# Side-chain edits to a minibinder against a thiamine S protein

The starting design is a 92-residue minibinder that lies against its target, a thiamine S protein from Acidobacteriota, through its second and third helices and a loop near its C-terminus.

Target sequence: MSVKVVLPTALARHTEGQKAFDSEAKDLPALIAEFDTKFPALAQNVKDENGKLRRFINVYINDEDIRFLGGDAHQFEDGDEVMLIPSIAGGSF

Starting design: MTNKEKFRAVKRFVERVIELMEKAETKREIRRLFMEGLNAVVRAHRNTKSPKYRRAYTALKNYHFKRWNRAWEDVTARARARGEDPHANDFQ

Modelled complex:
């Protein structure tokens, strides 16, 4: 099972310039844990003190906000595109 | 409204957002503008059953994302040219 992680330029500087990479993670918690070993600079910039994504990082799975799909419980499917999007802190709306 | 009319309205909105992002002076403003356009496209994609228009919204989302990266790079380059830390305000 493989998903494609897509990063905006704002975050890609923490993955050695890789704007996209493949992952075997099956859900969001597994993906976040992968950052600790594969891209420590990315992990440092996107995780809060509790090991969760910072509130201003949104996650989109194939054109849908992961919150509409079940959040941390959502299971990725082979070929999914996982996009991390920094927004404005505090949910800006 | 028809699917075509809805798509044209969303596309016009995204194009206006892109113009504003190109003129933005701060990364905070670019992030705010990007999310307005992204939310509009994601909502439209969610509410459309036509495979043709779902694909059109996906293409619009990808175009919007590319233009955000360009606007972000432009602001970063201007900060660097001024001798500033180009990343000091990435998530301010």
């Amino acid at each position: 099972m493989s998903v494609k992680v897509v990063l905006p330029t704002a975050l890609a500087r923490h993955t050695e310039g890789q704007k996209a990479f493949d992952s075997e993670a099956k859900d969001l918690p597994a993906l976040i844990a992968e950052f600790d070993t594969k891209f420590p600079a990315l992990a440092q910039n996107v995780k809060d003190e509790n090991g969760k994504l910072r509130r201003f990082i949104n996650v989109y799975i194939n054109d849908e906000d992961i919150r509409f799909l079940g959040g941390d419980a959502h299971q990725f499917e082979d070929g999914d595109e996982v996009m991390l999007i920094p927004s404005i802190a505090g949910g800006s709306f | 409204m028809t699917n075509k009319e809805k798509f044209r309205a969303v596309k016009r909105f995204v194009e206006r957002v892109i113009e504003l992002m190109e003129k933005a002076e701060t990364k905070r403003e670019i992030r705010r503008l990007f999310m307005e356009g992204l939310n509009a496209v994601v909502r439209a994609h969610r509410n459309t059953k036509s495979p043709k228009y779902r694909r059109a919204y996906t293409a619009l989302k990808n175009y919007h994302f590319k233009r955000w990266n360009r606007a972000w790079e432009d602001v970063t380059a201007r900060a660097r040219a001024r001798g500033e830390d180009p990343h000091a305000n990435d998530f301010q």

Helix 2 of the binder runs from the target's Ile88 and Ser87, past Ile85 and Tyr60, to the acidic Asp63 and Glu64. Helix 3 also meets the target's Asp63, then crosses Met83 and Pro8 to reach Thr9, while the binder's loop engages the target's Arg13. All statements about binding rest on computed assessments of predicted structures, and nothing here is measured.

## 1. Candidate H45Q

With H45Q, computed binding goes down sharply. The binder's His45, in helix 2, rests against the target's Asp63, but the glutamine variant cannot be placed reliably on the target. Histidine can carry a positive charge and glutamine cannot, which may matter beside a carboxylate. The edit is dropped.

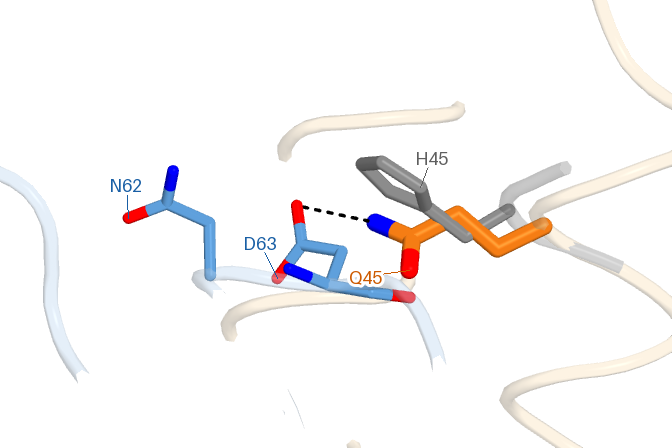
H45Q near the target's Asn62 and Asp63, with the old side chain in gray, the new one in orange and target residues in blue. Dashes in these pictures mark polar contacts in a single prediction; the description keeps to bonds found in a majority of the models.

## 2. Candidate N69S

N69S is expected to reduce affinity greatly and is not kept. Asn69, in the binder's helix 3, hydrogen-bonds to both the backbone and the side chain of the target's Thr9. With serine, no dependable complex emerges, plausibly because its short hydroxyl side chain cannot span the same partners.

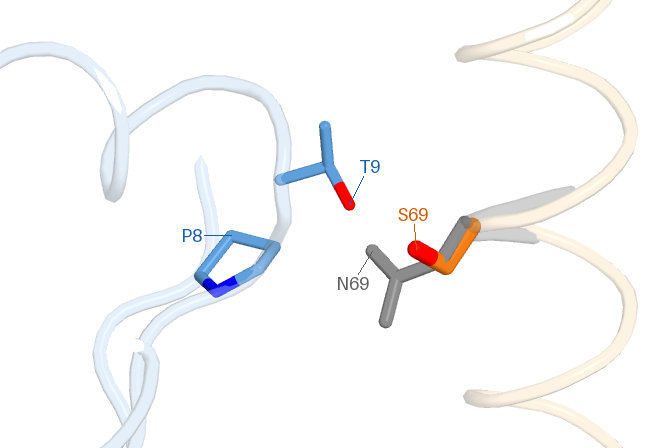
N69S, overlaid on the earlier design's pose, near the target's Pro8 and Thr9.

## 3. Candidate R46Q+E73H

The R46Q+E73H candidate is predicted to bind far more weakly. The binder's Arg46 forms a salt bridge with the target's Glu64 and leans on its Phe68, while the binder's Glu73 hydrogen-bonds to the target's Thr9. Both ends of the interface change at once and the docking becomes uncertain, so neither edit can be singled out. Both are discarded.

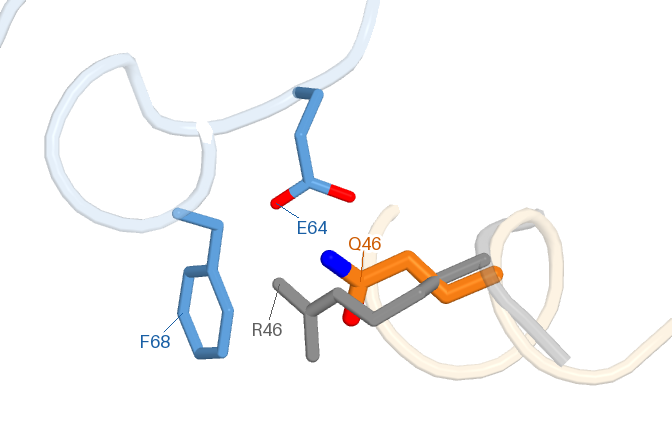
R46Q, superimposed on the earlier pose, beside the target's Glu64 and Phe68.

## 4. Candidate W72Y

W72Y gives what is expected to be a much weaker binder. Trp72, in the binder's helix 3, covers the target's Thr9 and Ala10. The tyrosine variant has no well-defined placement, which suggests that a smaller, more polar ring replaces the broad indole poorly. Tryptophan stays.

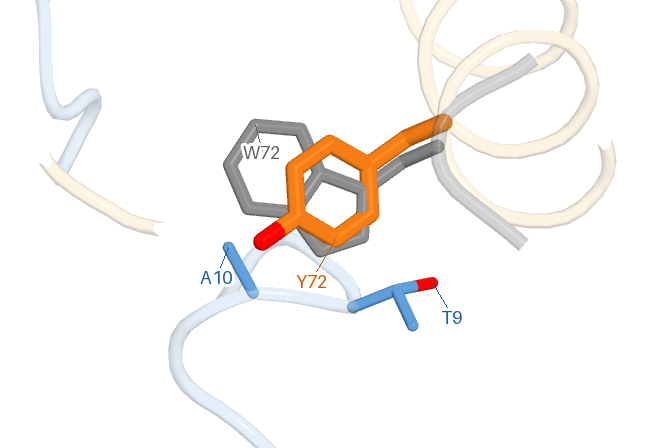
W72Y next to the target's Thr9 and Ala10.

## 5. Candidate M35L+W68F

Computed binding goes down for M35L+W68F, and the starting design remains the best design so far. The binder's Leu35 touches the target's Ser87 as methionine does. At binder position 68, phenylalanine keeps tryptophan's contact with the target's Pro8 but not those with Ile85 and Pro86. Elsewhere, the binder's Asn39 gains a hydrogen bond to the target's Tyr60, and its Arg31 stops resting against the target's Ser87. These mixed changes do not identify a cause.

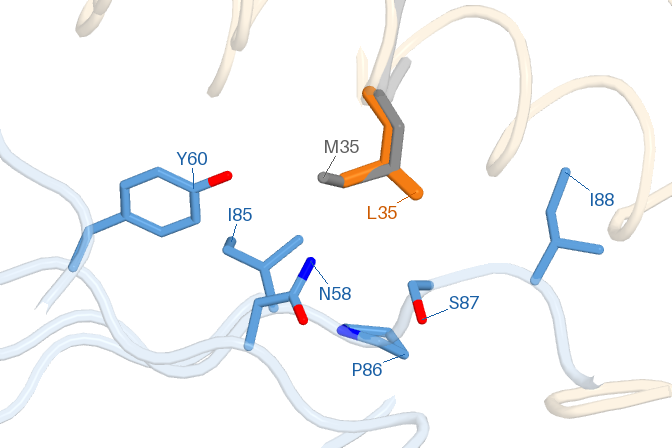
M35L among the target's Tyr60, Ile85, Pro86, Ser87 and Ile88.

## 6. Candidate R31Y+F65Y+F91N

R31Y+F65Y+F91N is expected to reduce affinity severely and is set aside. The binder's Arg31 hydrogen-bonds to the backbone of the target's Ser87. The binder's Phe65 sits against the target's Val6, Pro8, Met83 and Ile85, and its Phe91 against the target's Ala10, Leu11, Phe56 and Pro86. Adding polar groups at these hydrophobic patches could be costly, but the variant's placement is too uncertain to show which edit matters.

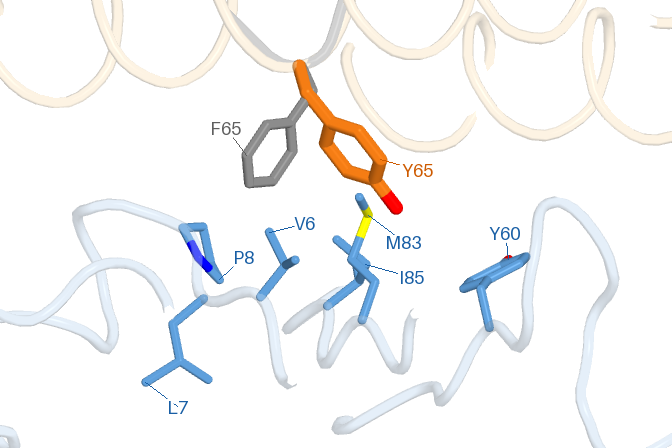
F65Y, laid over the earlier pose, near the target's Val6, Pro8, Met83 and Ile85.

## 7. Candidate R28M

R28M leaves computed binding essentially unchanged and is not adopted. In the binder's helix 2, methionine lies against the target's Ile88 just as arginine does, so the contact probably depends on the aliphatic chain more than the charge. The binder's Trp72 loses touch with the target's Thr9, at no evident net cost.

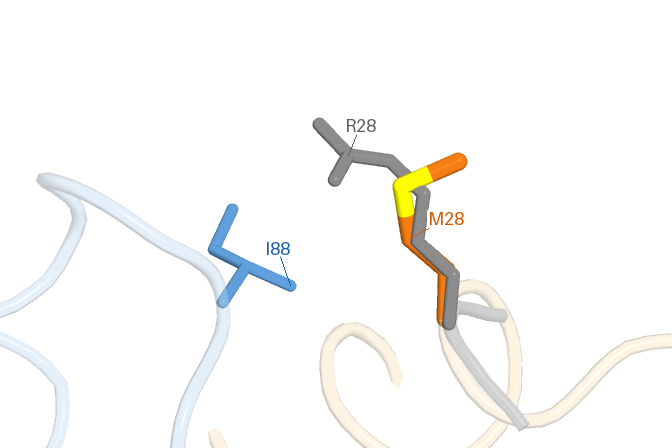
R28M beside the target's Ile88.

## 8. Candidate V42Y+R46I

For V42Y+R46I, computed binding goes down steeply. The binder's Val42 fits against the target's Tyr60 and Glu64, where a tyrosine may be too bulky. Isoleucine at binder position 46 cannot reproduce arginine's salt bridge to the target's Glu64. Either could explain why no credible complex is found, and neither is retained.

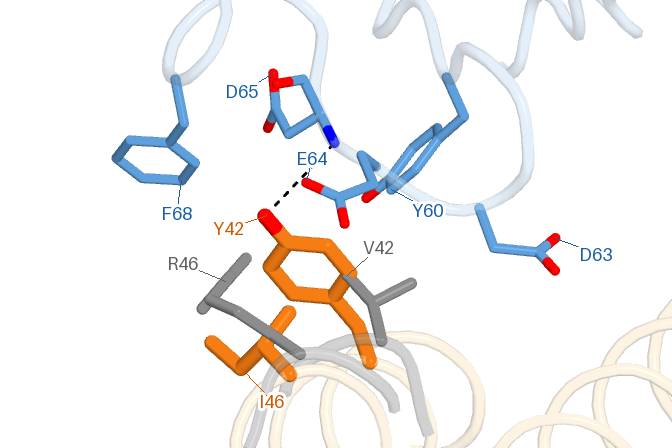
V42Y+R46I near the target's Tyr60, Asp63, Glu64 and Phe68.

## 9. Candidate N39P+H45N+H87E

N39P+H45N+H87E is expected to be a far weaker binder and is not carried forward. The binder's Asn39 originally touches the target's Phe93, His45 meets the target's Asp63, and His87 hydrogen-bonds to the target's Arg13. The variant settles into no reliable arrangement. A proline within helix 2 is a natural suspect because it breaks backbone hydrogen bonding, though the other edits may contribute.

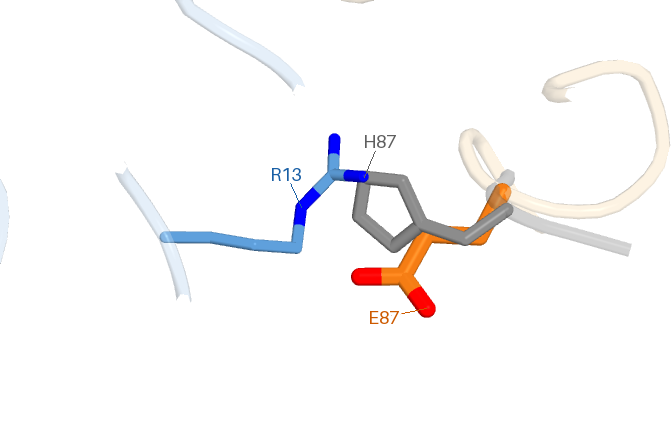
H87E facing the target's Arg13.

## 10. Candidate F65L

F65L is expected to enhance affinity, and the candidate becomes the best design so far. In the binder's helix 3, leucine keeps only the target's Pro8 from phenylalanine's contacts, giving up Val6, Met83 and Ile85. The binder's Lys61 now reaches the target's Met83, while its Arg31 and Val42 no longer rest against the target's Ser87 and Glu64, respectively. The contacts do not readily explain the gain, though a smaller hydrophobic side chain may let the helix seat more comfortably.

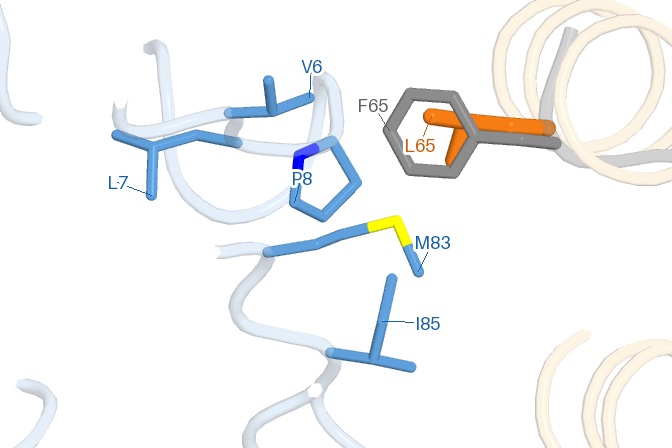
F65L near the target's Val6, Pro8, Met83 and Ile85.

## 11. Candidate H87Y

With H87Y, the design is predicted to bind more weakly. Tyrosine in the binder's loop still lies against the target's Arg13 but lacks histidine's hydrogen bond to it. That loss may outweigh the contact that the binder's Arg31 regains with the target's Ser87. Histidine is retained.

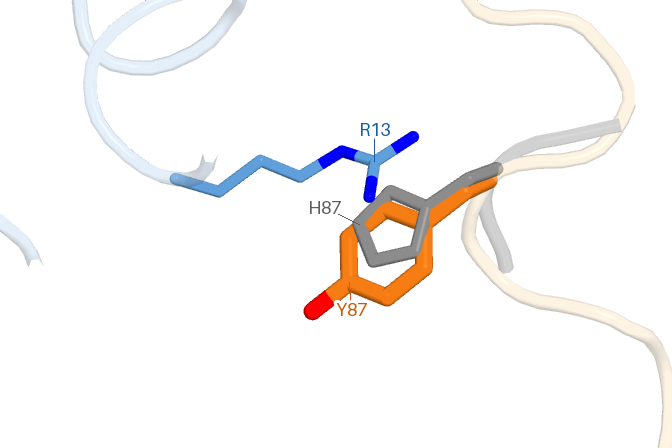
H87Y alongside the target's Arg13.

## 12. Candidate R31M+T76E

R31M+T76E is predicted to bind much more tightly, and both edits enter the best design so far. The binder's Arg31 hydrogen-bonds to the backbone of the target's Ser87 and touches its Ile88. Methionine gives up the bond but lies along the target's Pro86, Ser87 and Ile88, a largely nonpolar stretch that should suit it. Binder position 76 has no persistent target contact as either threonine or glutamate. Met31 is thus the likelier source of the gain, although it is not tested alone.

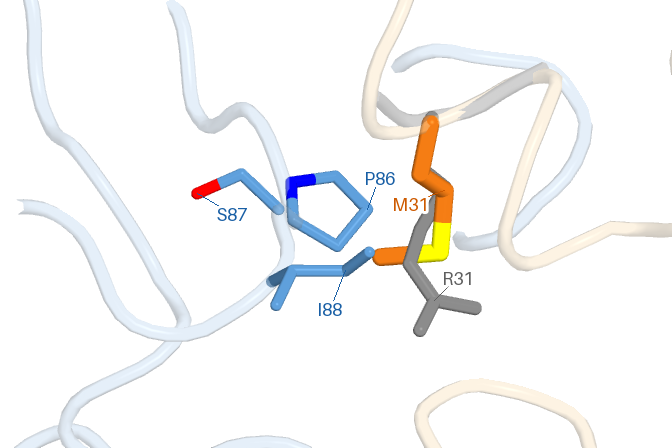
R31M along the target's Pro86, Ser87 and Ile88.

## 13. Candidate M31R+L38D+L65Y

Computed binding goes down drastically with M31R+L38D+L65Y, and all three edits are discarded. The binder's Met31 reverts to arginine, and its Leu65, beside the target's Pro8, becomes larger and more polar. Its Leu38, which nestles among the target's Tyr60, Met83 and Ile85, becomes a carboxylate. Burying that charge is probably expensive, but without a trustworthy complex the effects cannot be separated.

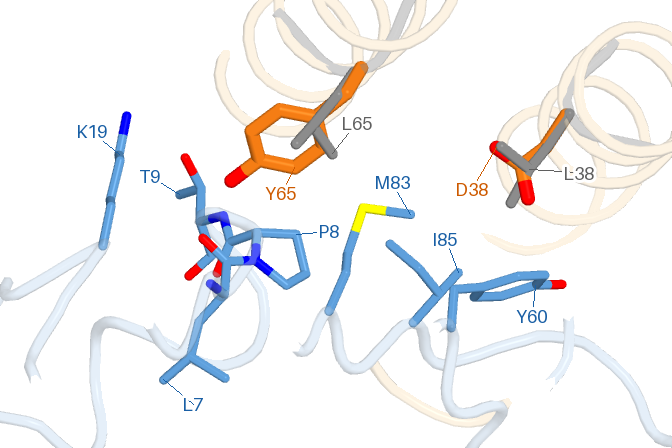
L65Y and L38D, overlaid on the earlier pose, near the target's Pro8, Tyr60, Met83 and Ile85.

## 14. Candidate H45K

The H45K candidate is expected to be a stronger binder and takes over as the best design so far. Where the binder's histidine merely touches the target's Asp63, lysine adds a salt bridge to it and a hydrogen bond to the backbone of the target's Asn62. The binder's Lys61 also comes to rest against that aspartate. Taken with the glutamine result, this suggests that the acidic loop favors a long, positively charged partner.

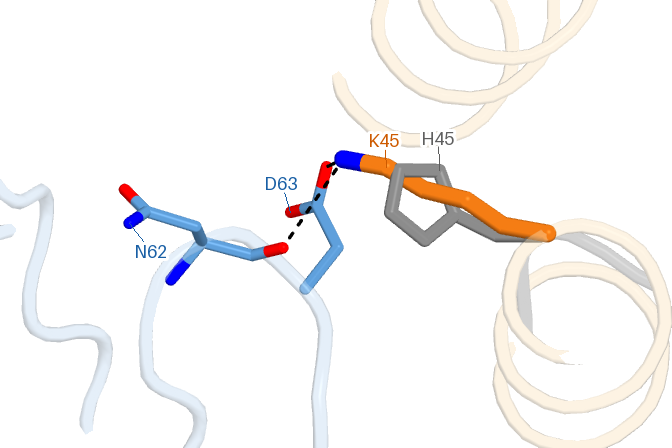
H45K at the target's Asn62 and Asp63.

## 15. Candidate N69E

N69E is expected to reduce affinity, so asparagine remains. Glutamate preserves the hydrogen bonds to the target's Thr9 and the contact with its Pro8. However, the binder's Leu38, Leu65 and Trp68 lose touch with the target's Met83, Pro8 and Ile85, respectively. The longer side chain may keep its bonds by displacing its neighbors. Since serine also fares poorly, asparagine's length appears well matched to the site.

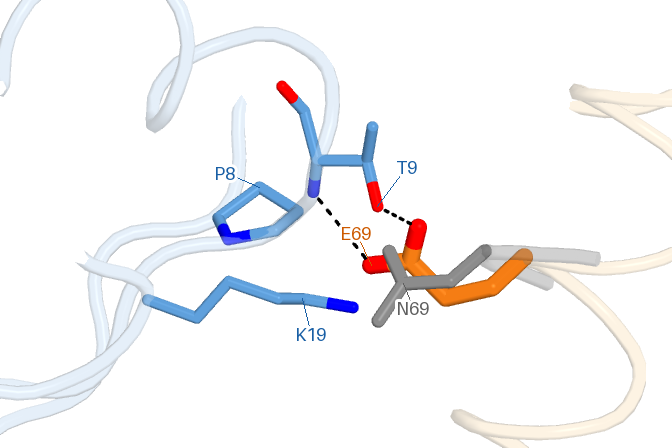
N69E near the target's Pro8, Thr9 and Lys19.

## 16. Candidate Y63R+H87Y

Computed binding holds about level with Y63R+H87Y, and neither edit is taken up. Binder position 63, in helix 3, makes no lasting target contact before or after. In this background the binder's His87 only touches the target's Arg13, as tyrosine does. Having no hydrogen bond to lose may explain the contrast with candidate 11, though compensation by Y63R cannot be excluded.

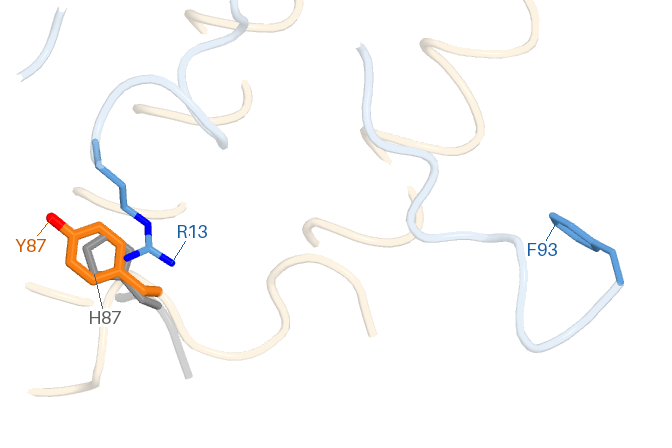
H87Y near the target's Arg13 and Phe93.

## 17. Candidate T48S+W68Y+N89D

With T48S+W68Y+N89D, computed binding goes up, and all three edits join the best design so far. Binder positions 48 and 89 lie in loops and have no consistent target contact in either form. The binder's Tyr68 keeps tryptophan's contact with the target's Pro8 but loses Ile85 and Pro86. Phenylalanine shows the same pattern in candidate 5, with the opposite outcome, so these contacts do not explain the gain and no single edit can be credited.

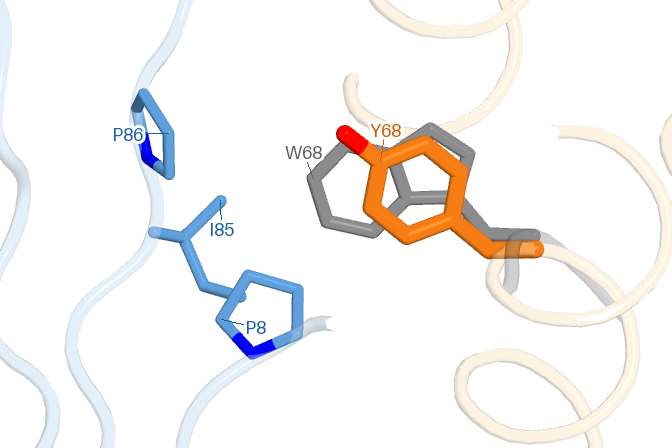
W68Y near the target's Pro8, Ile85 and Pro86.

## 18. Candidate M31F

M31F is expected to leave affinity about the same and is not adopted. Like the binder's methionine, phenylalanine covers the target's Pro86, Ser87 and Ile88, and the binder's Trp72 gains a contact with that isoleucine. The site seems to accept either a flexible or an aromatic nonpolar side chain.

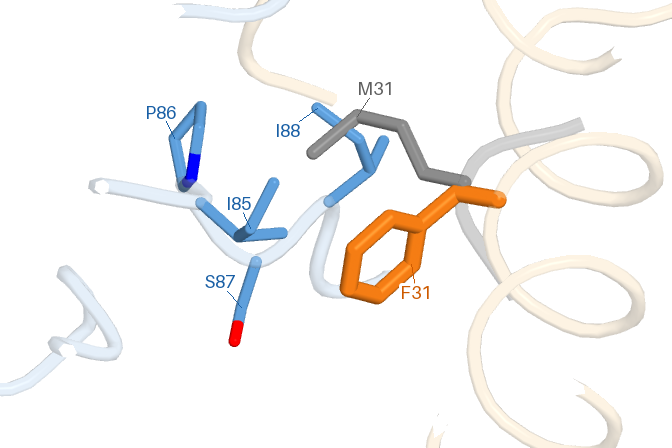
M31F against the target's Ile85, Pro86, Ser87 and Ile88.

## The final design and what the target favors

The best design overall is candidate 17, which carries R31M+H45K+T48S+F65L+W68Y+T76E+N89D. Its interface is modelled with confidence, and it is predicted to bind far more tightly than the starting design.

Final design: MTNKEKFRAVKRFVERVIELMEKAETKREIMRLFMEGLNAVVRAKRNSKSPKYRRAYTALKNYHLKRYNRAWEDVEARARARGEDPHADDFQ

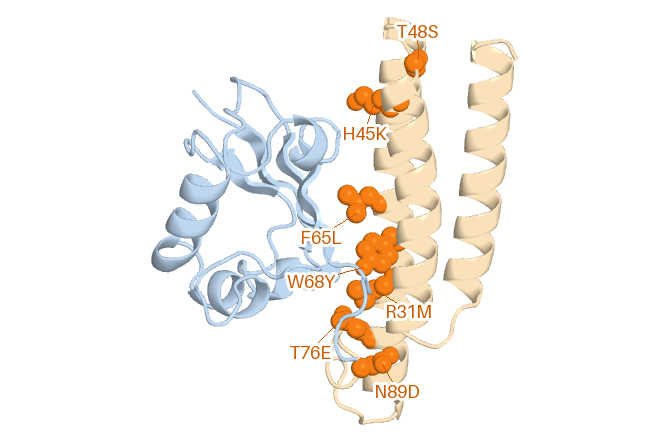
The whole final complex, with the target in pale blue, the binder in pale orange and side chains that differ from the start as orange spheres.

The predictions favor a nonpolar center with polar anchors on either side. In the center, binder position 31 suits methionine or phenylalanine along the target's Pro86 to Ile88, and the binder's Leu38 covers the target's Tyr60, Met83 and Ile85. Beside the target's Pro8, binder position 65 does better with leucine than phenylalanine, so more contacts need not mean stronger predicted binding.

On the acidic side, the predictions favor positive charge: the binder's Lys45 pairs with the target's Asp63, Lys61 with Asp63 and Glu81, and Arg46 with Glu64. On the other side, the target's Thr9 is best served by the binder's Asn69 and Trp72, supported by Glu73, while the binder's His87 and Asp90 hold the target's Arg13.

The single edits argue against glutamine at binder position 45, serine or glutamate at 69, tyrosine at 72, and tyrosine at 87 where it costs a hydrogen bond. On the weaker evidence of combined edits, the predictions also disfavor removing the binder's Arg46, placing proline in helix 2, and putting charged or polar groups into the hydrophobic contacts at binder positions 38 and 65.